# A nanobody against a winged helix-turn-helix regulator

The target is a bacterial winged helix-turn-helix transcriptional regulator.

Target sequence: MFGENGEKNQSDAKRASRILECLSSPIRLLIVCSLIDGAKNVSAFTSKIGTTKGNISQHLRILEDNGILESEKKGNKVFYSIKNKKIIKLIKEVKKVCQKEKL

Starting nanobody, numbered sequentially along the chain: QVQLVESGGGLVRPGGSLRLSCAASGSTFSIFGMGWYRQAPGKQRELVARIVLDTNINYADSVKGRFTISRDNAKNAVYLQMNSLKPEDTAVYYCNAESWFSVWEDYWGQGTQVTVSS

In silico complex, binder last:
């Protein structure tokens, strides 16, 4: 019915929707924002957000599984960083939208 | 930018109560966490209570069971109910707010004095 362009457009929309859904959690958005200036391990987030390592680790896993973050083992610790730097640009544009909508 | 205004400090006897209030104004839409810190003379500023995302509440061990933090998101305000006050609670209490756009954009109030003495 819609041909190959229709199927590709729907697949692209599903991928975009998944990325946006992943970033729609306030905790996950805060984690990503905290990583803009460099890689951090799990304990960096527990004190900032005031929750358990287990809860933070689950959010980090979601972000990694969706290609937003990547991890690297350094010694006995795992450090997370933003995988696709275009996510940083996206977050900065969201900030601009929120600032313009401030009433 | 965000402005924080504290109120409710004062002089109280041991065992007494005070309620601190802090209202945020300005660019408040990105504030996700608010809390209270205190600094006694000659000491470093220490966390008293924080509330993040309305669900993540942390207290210093020295105030657990005596102090209660609460937040009014519609007013961008945070409150600290301080019960069973002790002389060691004497300090300047500072309101703090945190923005989700940057972990380095902490906002601080001017401080309000709490004095607990006979």
């Amino acid at each position: 019915m819609f041909g190959e362009n229709g199927e590709k457009n729907q697949s692209d929309a599903k991928r975009a929707s998944r990325i946006l859904e992943c970033l729609s959690s306030p905790i996950r958005l805060l984690i990503v924002c905290s990583l803009i200036d460099g890689a951090k391990n799990v304990s960096a987030f527990t004190s900032k957000i005031g929750t358990t390592k287990g809860n933070i680790s689950q959010h980090l896993r979601i972000l990694e599984d969706n290609g937003i973050l990547e991890s690297e083992k350094k010694g006995n610790k795992v450090f997370y960083s933003i995988k696709n730097k275009k996510i940083i640009k996206l977050i900065k544009e969201v900030k601009k939208v929120c600032q313009k909508e401030k009433l | 930018q965000v402005q924080l205004v504290e109120s409710g400090g004062g002089l109280v006897r041991p065992g007494g109560s005070l309620r601190l209030s802090c209202a945020a104004s300005g660019s408040t839409f990105s504030i996700f966490g608010m809390g209270w810190y205190r600094q006694a003379p000659g000491k470093q500023r220490e966390l008293v209570a924080r509330i993040v995302l309305d669900t993540n509440i942390n207290y210093a061990d020295s105030v657990k069971g005596r102090f209660t933090i609460s937040r009014d998101n519609a007013k961008n305000a945070v409150y600290l109910q301080m019960n069973s006050l002790k002389p060691e609670d004497t300090a300047v209490y500072y309101c703090n707010a945190e923005s989700w756009f940057s972990v380095w954009e902490d906002y601080w109030g001017q401080g309000t004095q709490v004095t607990v003495s006979s």

Every structure here is computed, and the effect of each edit is inferred from a predicted interface rather than measured.

## The binder's loops and the target around K48

We begin with S to T at position 27, R to H at 50, L to A at 53 and F to I at 101. The prediction classes this variant as affinity-lowering. In the start, binder R50 hydrogen-bonds to the target's K48 backbone, while binder L53 and F101 rest on target P26, I27 and K95. The variant has no reliable placement, so we cannot single out an edit, and the start remains the running best.

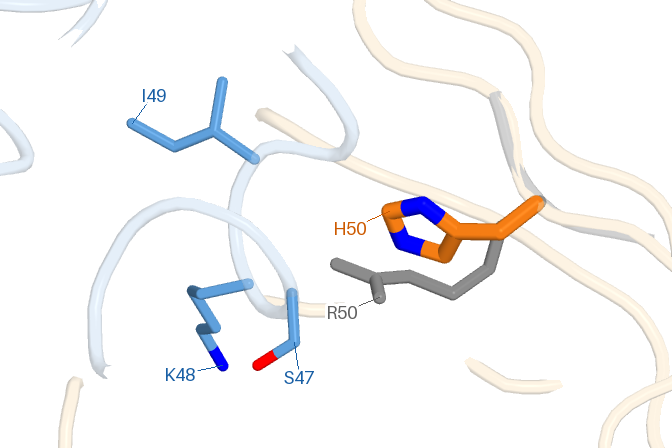
R to H at position 50, laid onto the earlier pose near target S47, K48 and I49, with the old side chain gray, the new one orange and the target blue. In every panel, a dashed line is a polar contact in that particular model; the description keeps to bonds found in a majority of the models.

Next is E to W at position 98, in CDR3, which is predicted to improve binding. The glutamate formed a salt bridge with target K48; the tryptophan lies against that lysine and target L30. Binder N58, V103 and W104 gain hydrogen bonds, while R50 loses its own. Lysine has a long hydrocarbon stem, and covering it may be worth more here than pairing with its charge. We carry W98 forward.

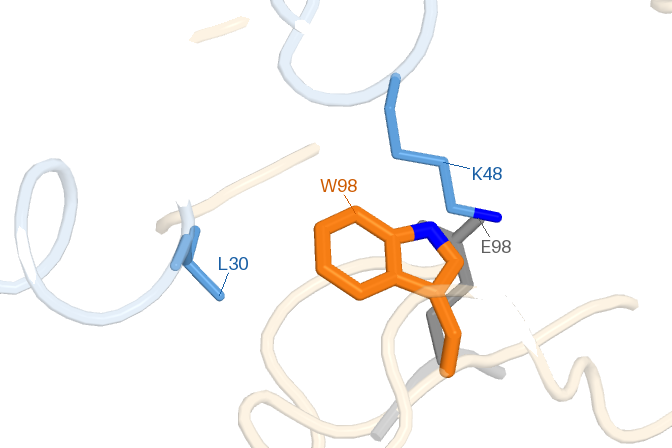
E to W at position 98, beside target L30 and K48.

Now take F to Y at position 29, F to Y at 101 and V to Q at 103. The predicted effect on binding is unfavorable. The phenylalanines touched target C98 and K95, and the valine sat against target L30, S34 and K48. A longer, polar glutamine may fit that spot poorly, but the model cannot place this variant with confidence. We keep none of it.

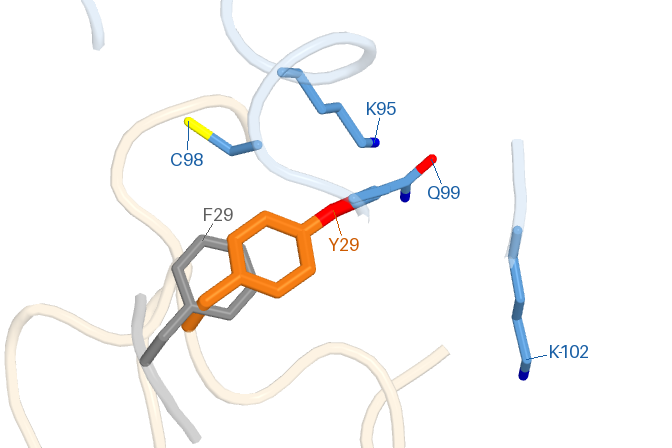
F to Y at position 29, near target K95, C98, Q99 and K102.

With F to I at position 32, F to Y at 101 and V to P at 103, modelled engagement of the target intensifies. Binder Y101 reaches target I91 and K92 as well as K95. Binder P103 nestles against target C33 and S34, keeping the backbone hydrogen bond to K48, and its ring may steady the loop. Binder I32, meanwhile, only grazes target L30. Tyrosine at 101 also appeared in the previous variant, so context evidently matters. This becomes the running best.

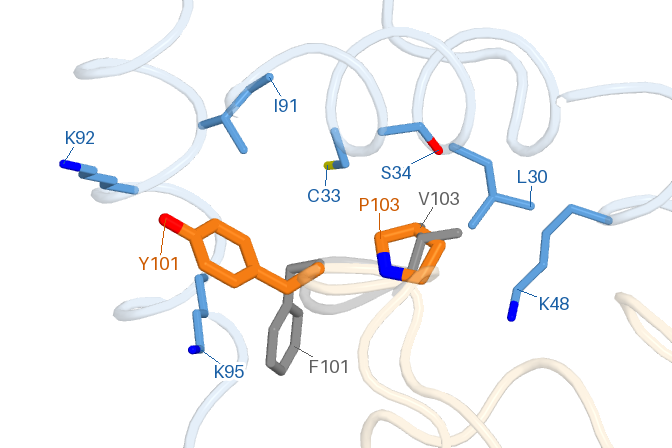
V to P at position 103 and F to Y at 101, with target L30, C33, S34, K48, I91, K92 and K95.

Then come F to E at position 29 and Y to E at 101, together predicted to be strongly affinity-lowering. These rings lay along a target helix, at Q99 and at I91, K92 and K95. Without them, no dependable pose emerges. Nearby lysines might seem to invite an acid, but this surface probably favors a ring across its carbon atoms. We leave both edits behind.

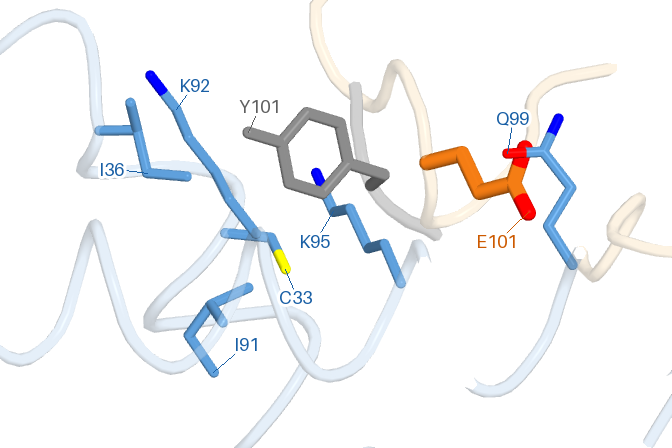
Y to E at position 101, near target I91, K92 and K95.

## The target from S34 to G50

Consider I to W at position 32, N to S at 56, S to R at 102 and W to L at 104. This combination is expected to improve binding. Binder W32 covers target P26 and L30 and hydrogen-bonds to the backbone of K48 and I49. Binder S56 bonds to the target's G50 backbone, which the asparagine only brushed. Position 102, previously without a lasting contact, forms a salt bridge with target D37. Binder L104 keeps target S34 and K40, trading A44 and K48 for F45. Any of these could contribute, and all go into the running best.

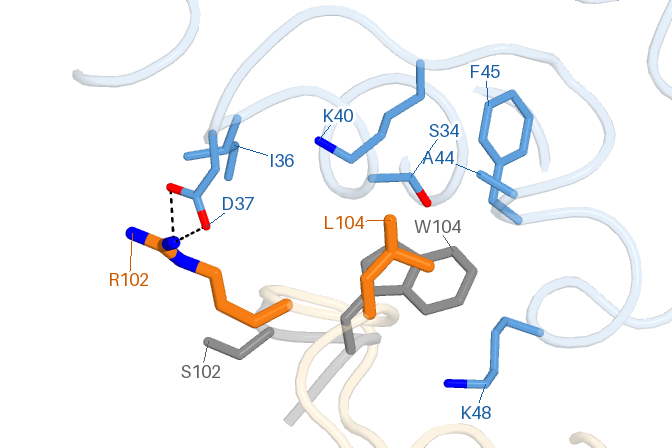
W to L at position 104 and S to R at 102, with target S34, D37, K40 and F45.

For R to N at position 50, Y to E at 101 and L to Q at 104, the computed effect on binding is very unfavorable. The old side chains touched target S47, the patch around I91, and the site beside F45, respectively. The variant's pose is uncertain. Polar groups at 101 and 104 plausibly sacrifice hydrophobic packing, and the running best stands.

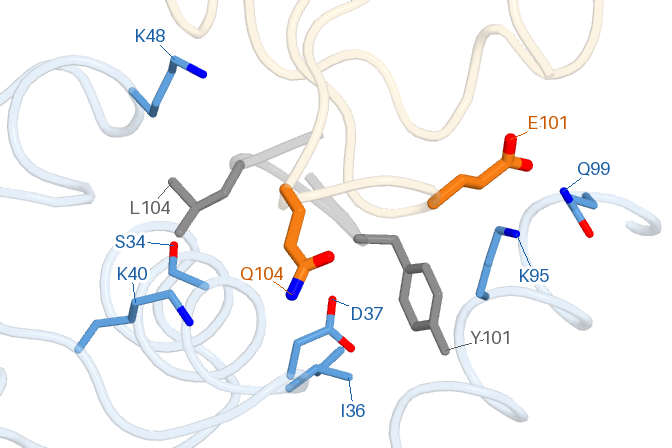
Y to E at position 101 and L to Q at 104, laid onto the earlier pose near target S34, K40 and K95.

With F to D at position 29 alone, predicted engagement is essentially unchanged. The ring's packing against target C98 and Q99 gives way to a hydrogen bond with Q99. So this CDR1 position tolerates an acid, which suggests that position 101 was the greater problem in the double-glutamate variant. We stay with F29.

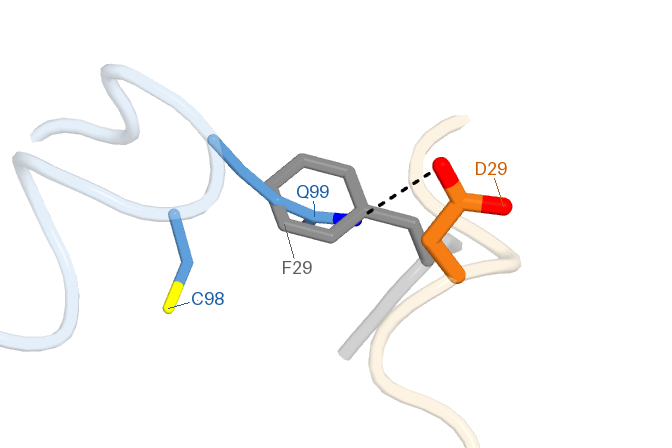
F to D at position 29, beside target C98 and Q99.

Next, W to F at position 32 and W to H at 98 are rated by the model as sharply affinity-lowering. Both tryptophans combined packing with hydrogen bonds to the target backbone around K48. Phenylalanine has no side-chain donor, and histidine offers less surface and reach. That may be why the variant has no clear placement. Both tryptophans stay.

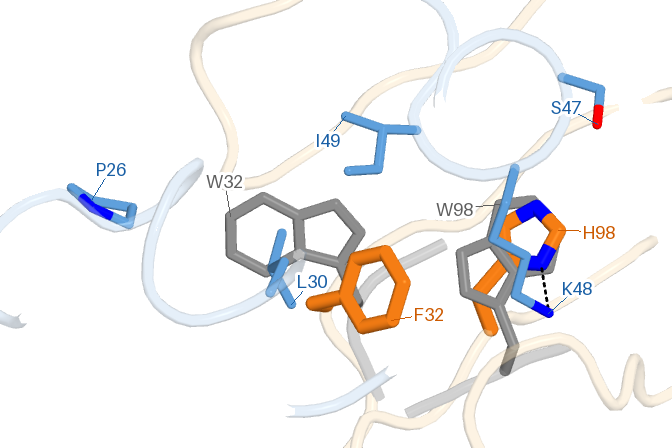
W to F at position 32 and W to H at 98, near target P26, L30, K48 and I49.

V to L at position 52, Y to L at 101 and P to R at 103 are predicted to impair binding severely. The valine lay against target G50, the tyrosine spanned target I36, I91, K92 and K95, and the proline fitted against target L30, C33 and S34. The new pose is unresolved, though crowding by the arginine or loss of the flat ring could each contribute. We discard the set.

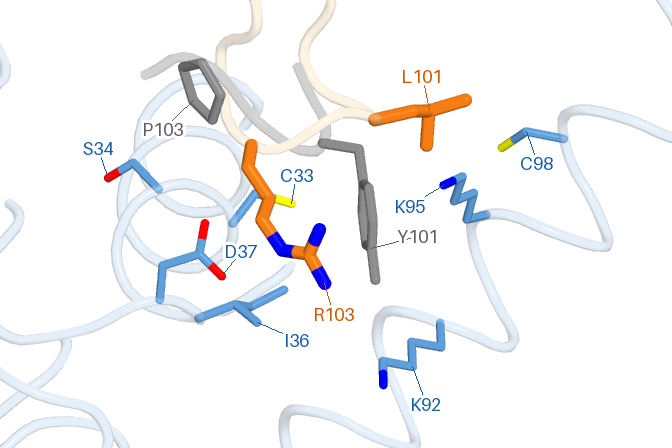
Y to L at position 101 and P to R at 103, near target C33, S34, I36 and K95.

Now we have F to N at position 29, R to D at 50, S to R at 56 and P to Y at 103. The expected effect on binding is strongly unfavorable. Small binder residues at 56 and 103 sat close against target G50 and C33, where bulky replacements may lack room. With no trustworthy pose, we cannot separate that from lost packing at 29 and 50. The running best holds.

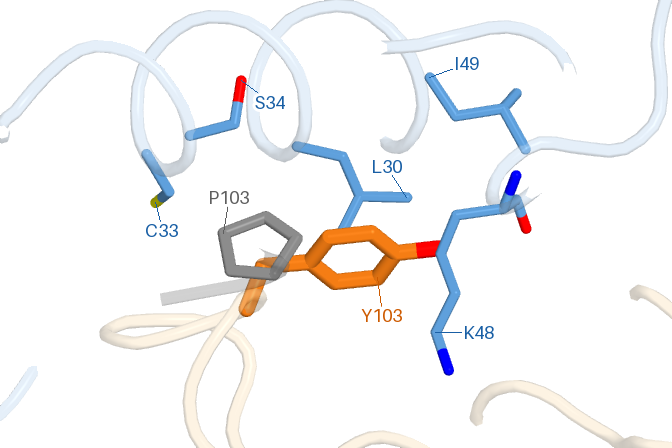
P to Y at position 103, near target L30, C33, S34 and K48.

## Binder positions 52 and 98 to 104

With R to Y at position 102, modelled engagement wanes sharply. Tyrosine cannot reproduce the salt bridge to target D37, and the model no longer settles on a pose. Serine served here in earlier designs, so the cost may reflect added bulk as well as lost charge. R102 stays.

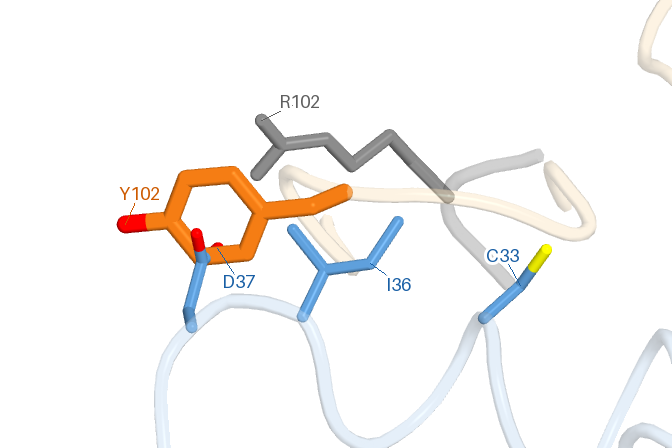
R to Y at position 102, laid onto the earlier pose near target C33, I36 and D37.

V to A at position 52, in CDR2, is predicted to be strongly affinity-lowering. The valine pressed on target G50, whereas the alanine merely skims S47 through G50. Binder R50 and L53 pick up contacts, but binder W32 loses its packing on target L30 and its backbone hydrogen bonds. The valine apparently helps hold that tryptophan in position against the target, and we keep it.

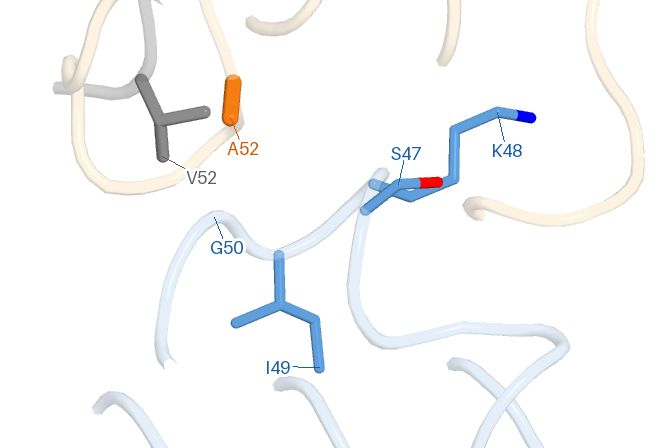
V to A at position 52, beside target S47, K48, I49 and G50.

Take R to P at position 50, W to Y at 100, R to A at 102 and P to D at 103. Together they are expected to impair binding greatly. Binder W100 covered target L29, L30, C33 and K95. Shrinking it, removing the partner of target D37 and putting an acid beside target L30 could all cost something, as could proline at 50. The variant cannot be placed reliably, and we set it aside.

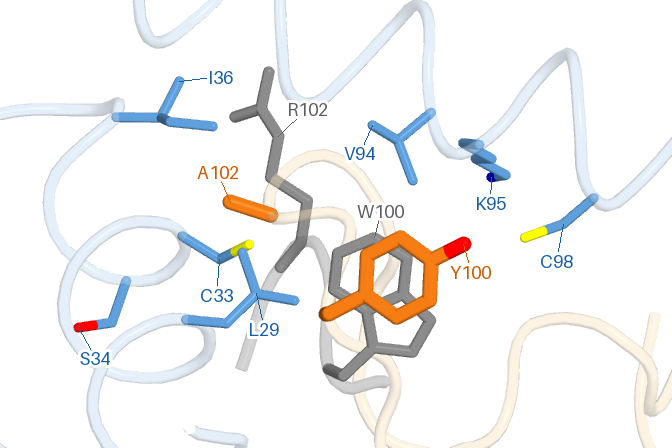
W to Y at position 100 and R to A at 102, near target L29, C33, I36 and K95.

For L to V at position 104, the predicted effect on binding is very unfavorable. The leucine reached target S34, K40 and F45, while the valine variant has no well-defined pose. A shorter side chain may simply fall short of that site. L104 remains.

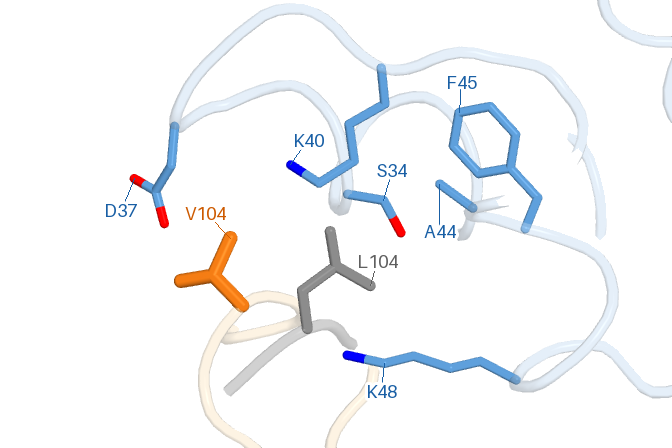
L to V at position 104, near target S34, K40 and F45.

With L to I at position 104, computed engagement also falls steeply. Isoleucine matches leucine in size, yet the pose against target S34, K40 and F45 again becomes uncertain. Valine and isoleucine both branch right next to the backbone, unlike leucine and the earlier tryptophan, so shape probably matters here. We keep the leucine.

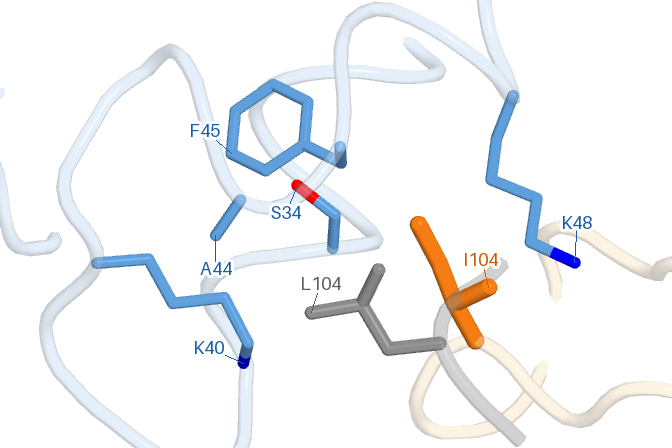
L to I at position 104, near target S34, K40, A44 and F45.

## CDR1 and its neighboring loops

F to P at position 29, S to T at 30 and S to T at 99 are together predicted to be affinity-enhancing. Position 29 gives up target C98 and Q99, position 30 still makes no regular contact, and binder T99 just brushes target L30. The contacts do not explain the gain, though stiffer loops are one possibility. We carry all three forward.

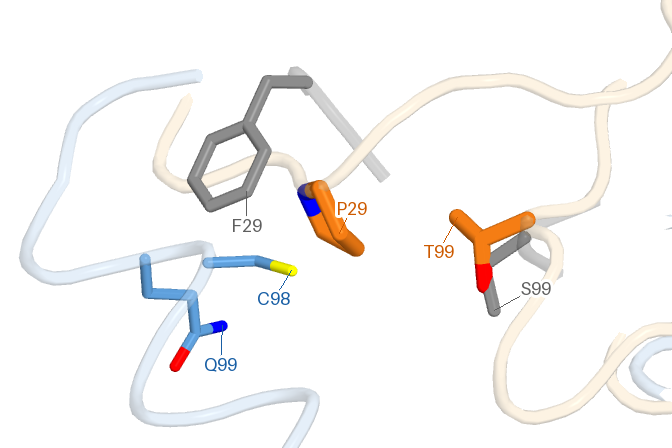
F to P at position 29 and S to T at 99, with target C98 and Q99.

W to Q at position 98 is predicted to impair binding severely. The tryptophan both lay against target K48 and hydrogen-bonded to its backbone. Glutamine can donate a hydrogen bond but lacks the broad ring, and the variant has no secure placement. Alongside the glutamate and histidine variants, this suggests that the large aromatic surface matters. W98 stays.

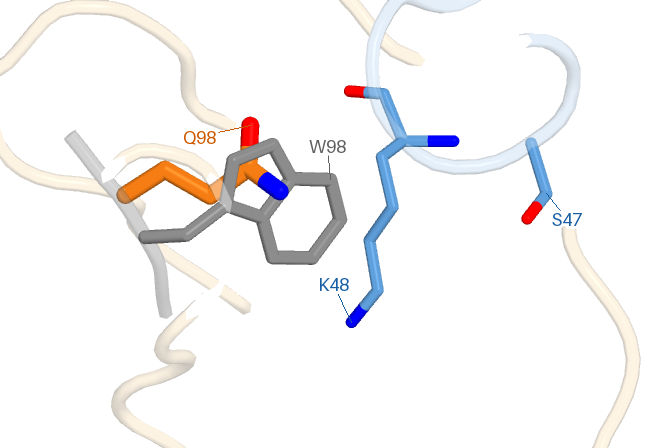
W to Q at position 98, near target S47 and K48.

For I to F at position 31 and L to G at 53, the predicted effect on binding is favorable. Neither position holds a lasting target contact, before or after. Binder V52 gains target I49, while binder W32 loses target P26 and its bond to K48, and binder Y101 loses target K92. These shifts do not account for the improvement, which may come from loop shape. This becomes the running best.

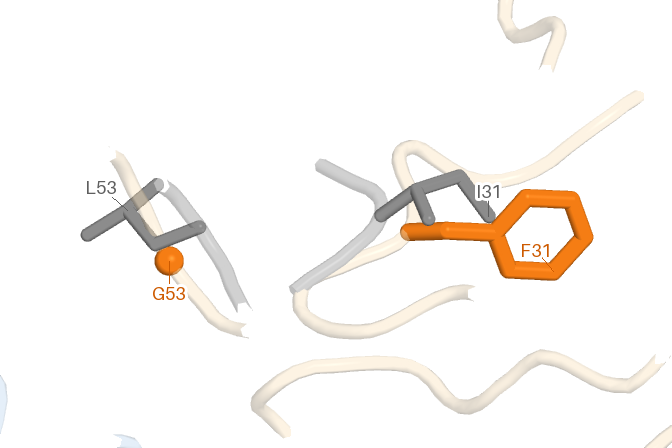
I to F at position 31 and L to G at 53, with no target residue close enough to be drawn.

## The whole interface

That last variant is the best overall, with a confidently modelled interface and predicted binding far better than the start's.

Final sequence: QVQLVESGGGLVRPGGSLRLSCAASGSTPTFWGMGWYRQAPGKQRELVARIVGDTSINYADSVKGRFTISRDNAKNAVYLQMNSLKPEDTAVYYCNAWTWYRPLEDYWGQGTQVTVSS

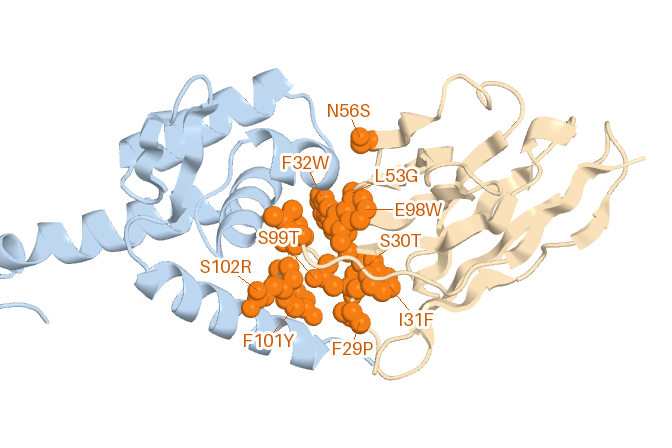
The final complex, with the target pale blue, the binder pale orange and side chains that differ from the start as orange spheres.

So what does this target want? The predictions favor a largely hydrophobic CDR3. Binder W98 lies against target K48 and bonds to its backbone, W100 covers target L29, L30, C33, I91 and K95, and Y101 adds a ring against K95. A compact P103 fits against target L30, C33 and S34, and L104 reaches target K40 and F45. Charges pair binder R102 with target D37, and binder D106 with target K48.

Outside CDR3, the predictions favor binder W32 against target L30 and the I49 backbone, supported by V52, with a small S56 at target G50. Binder position 29 needs no target contact.

They disfavor glutamine at binder position 98, tyrosine at 102, alanine at 52, and valine or isoleucine at 104, each tested alone. Acids or aliphatic side chains at 101, and large or charged ones at 103, also look unfavorable, although that evidence comes only from combined edits.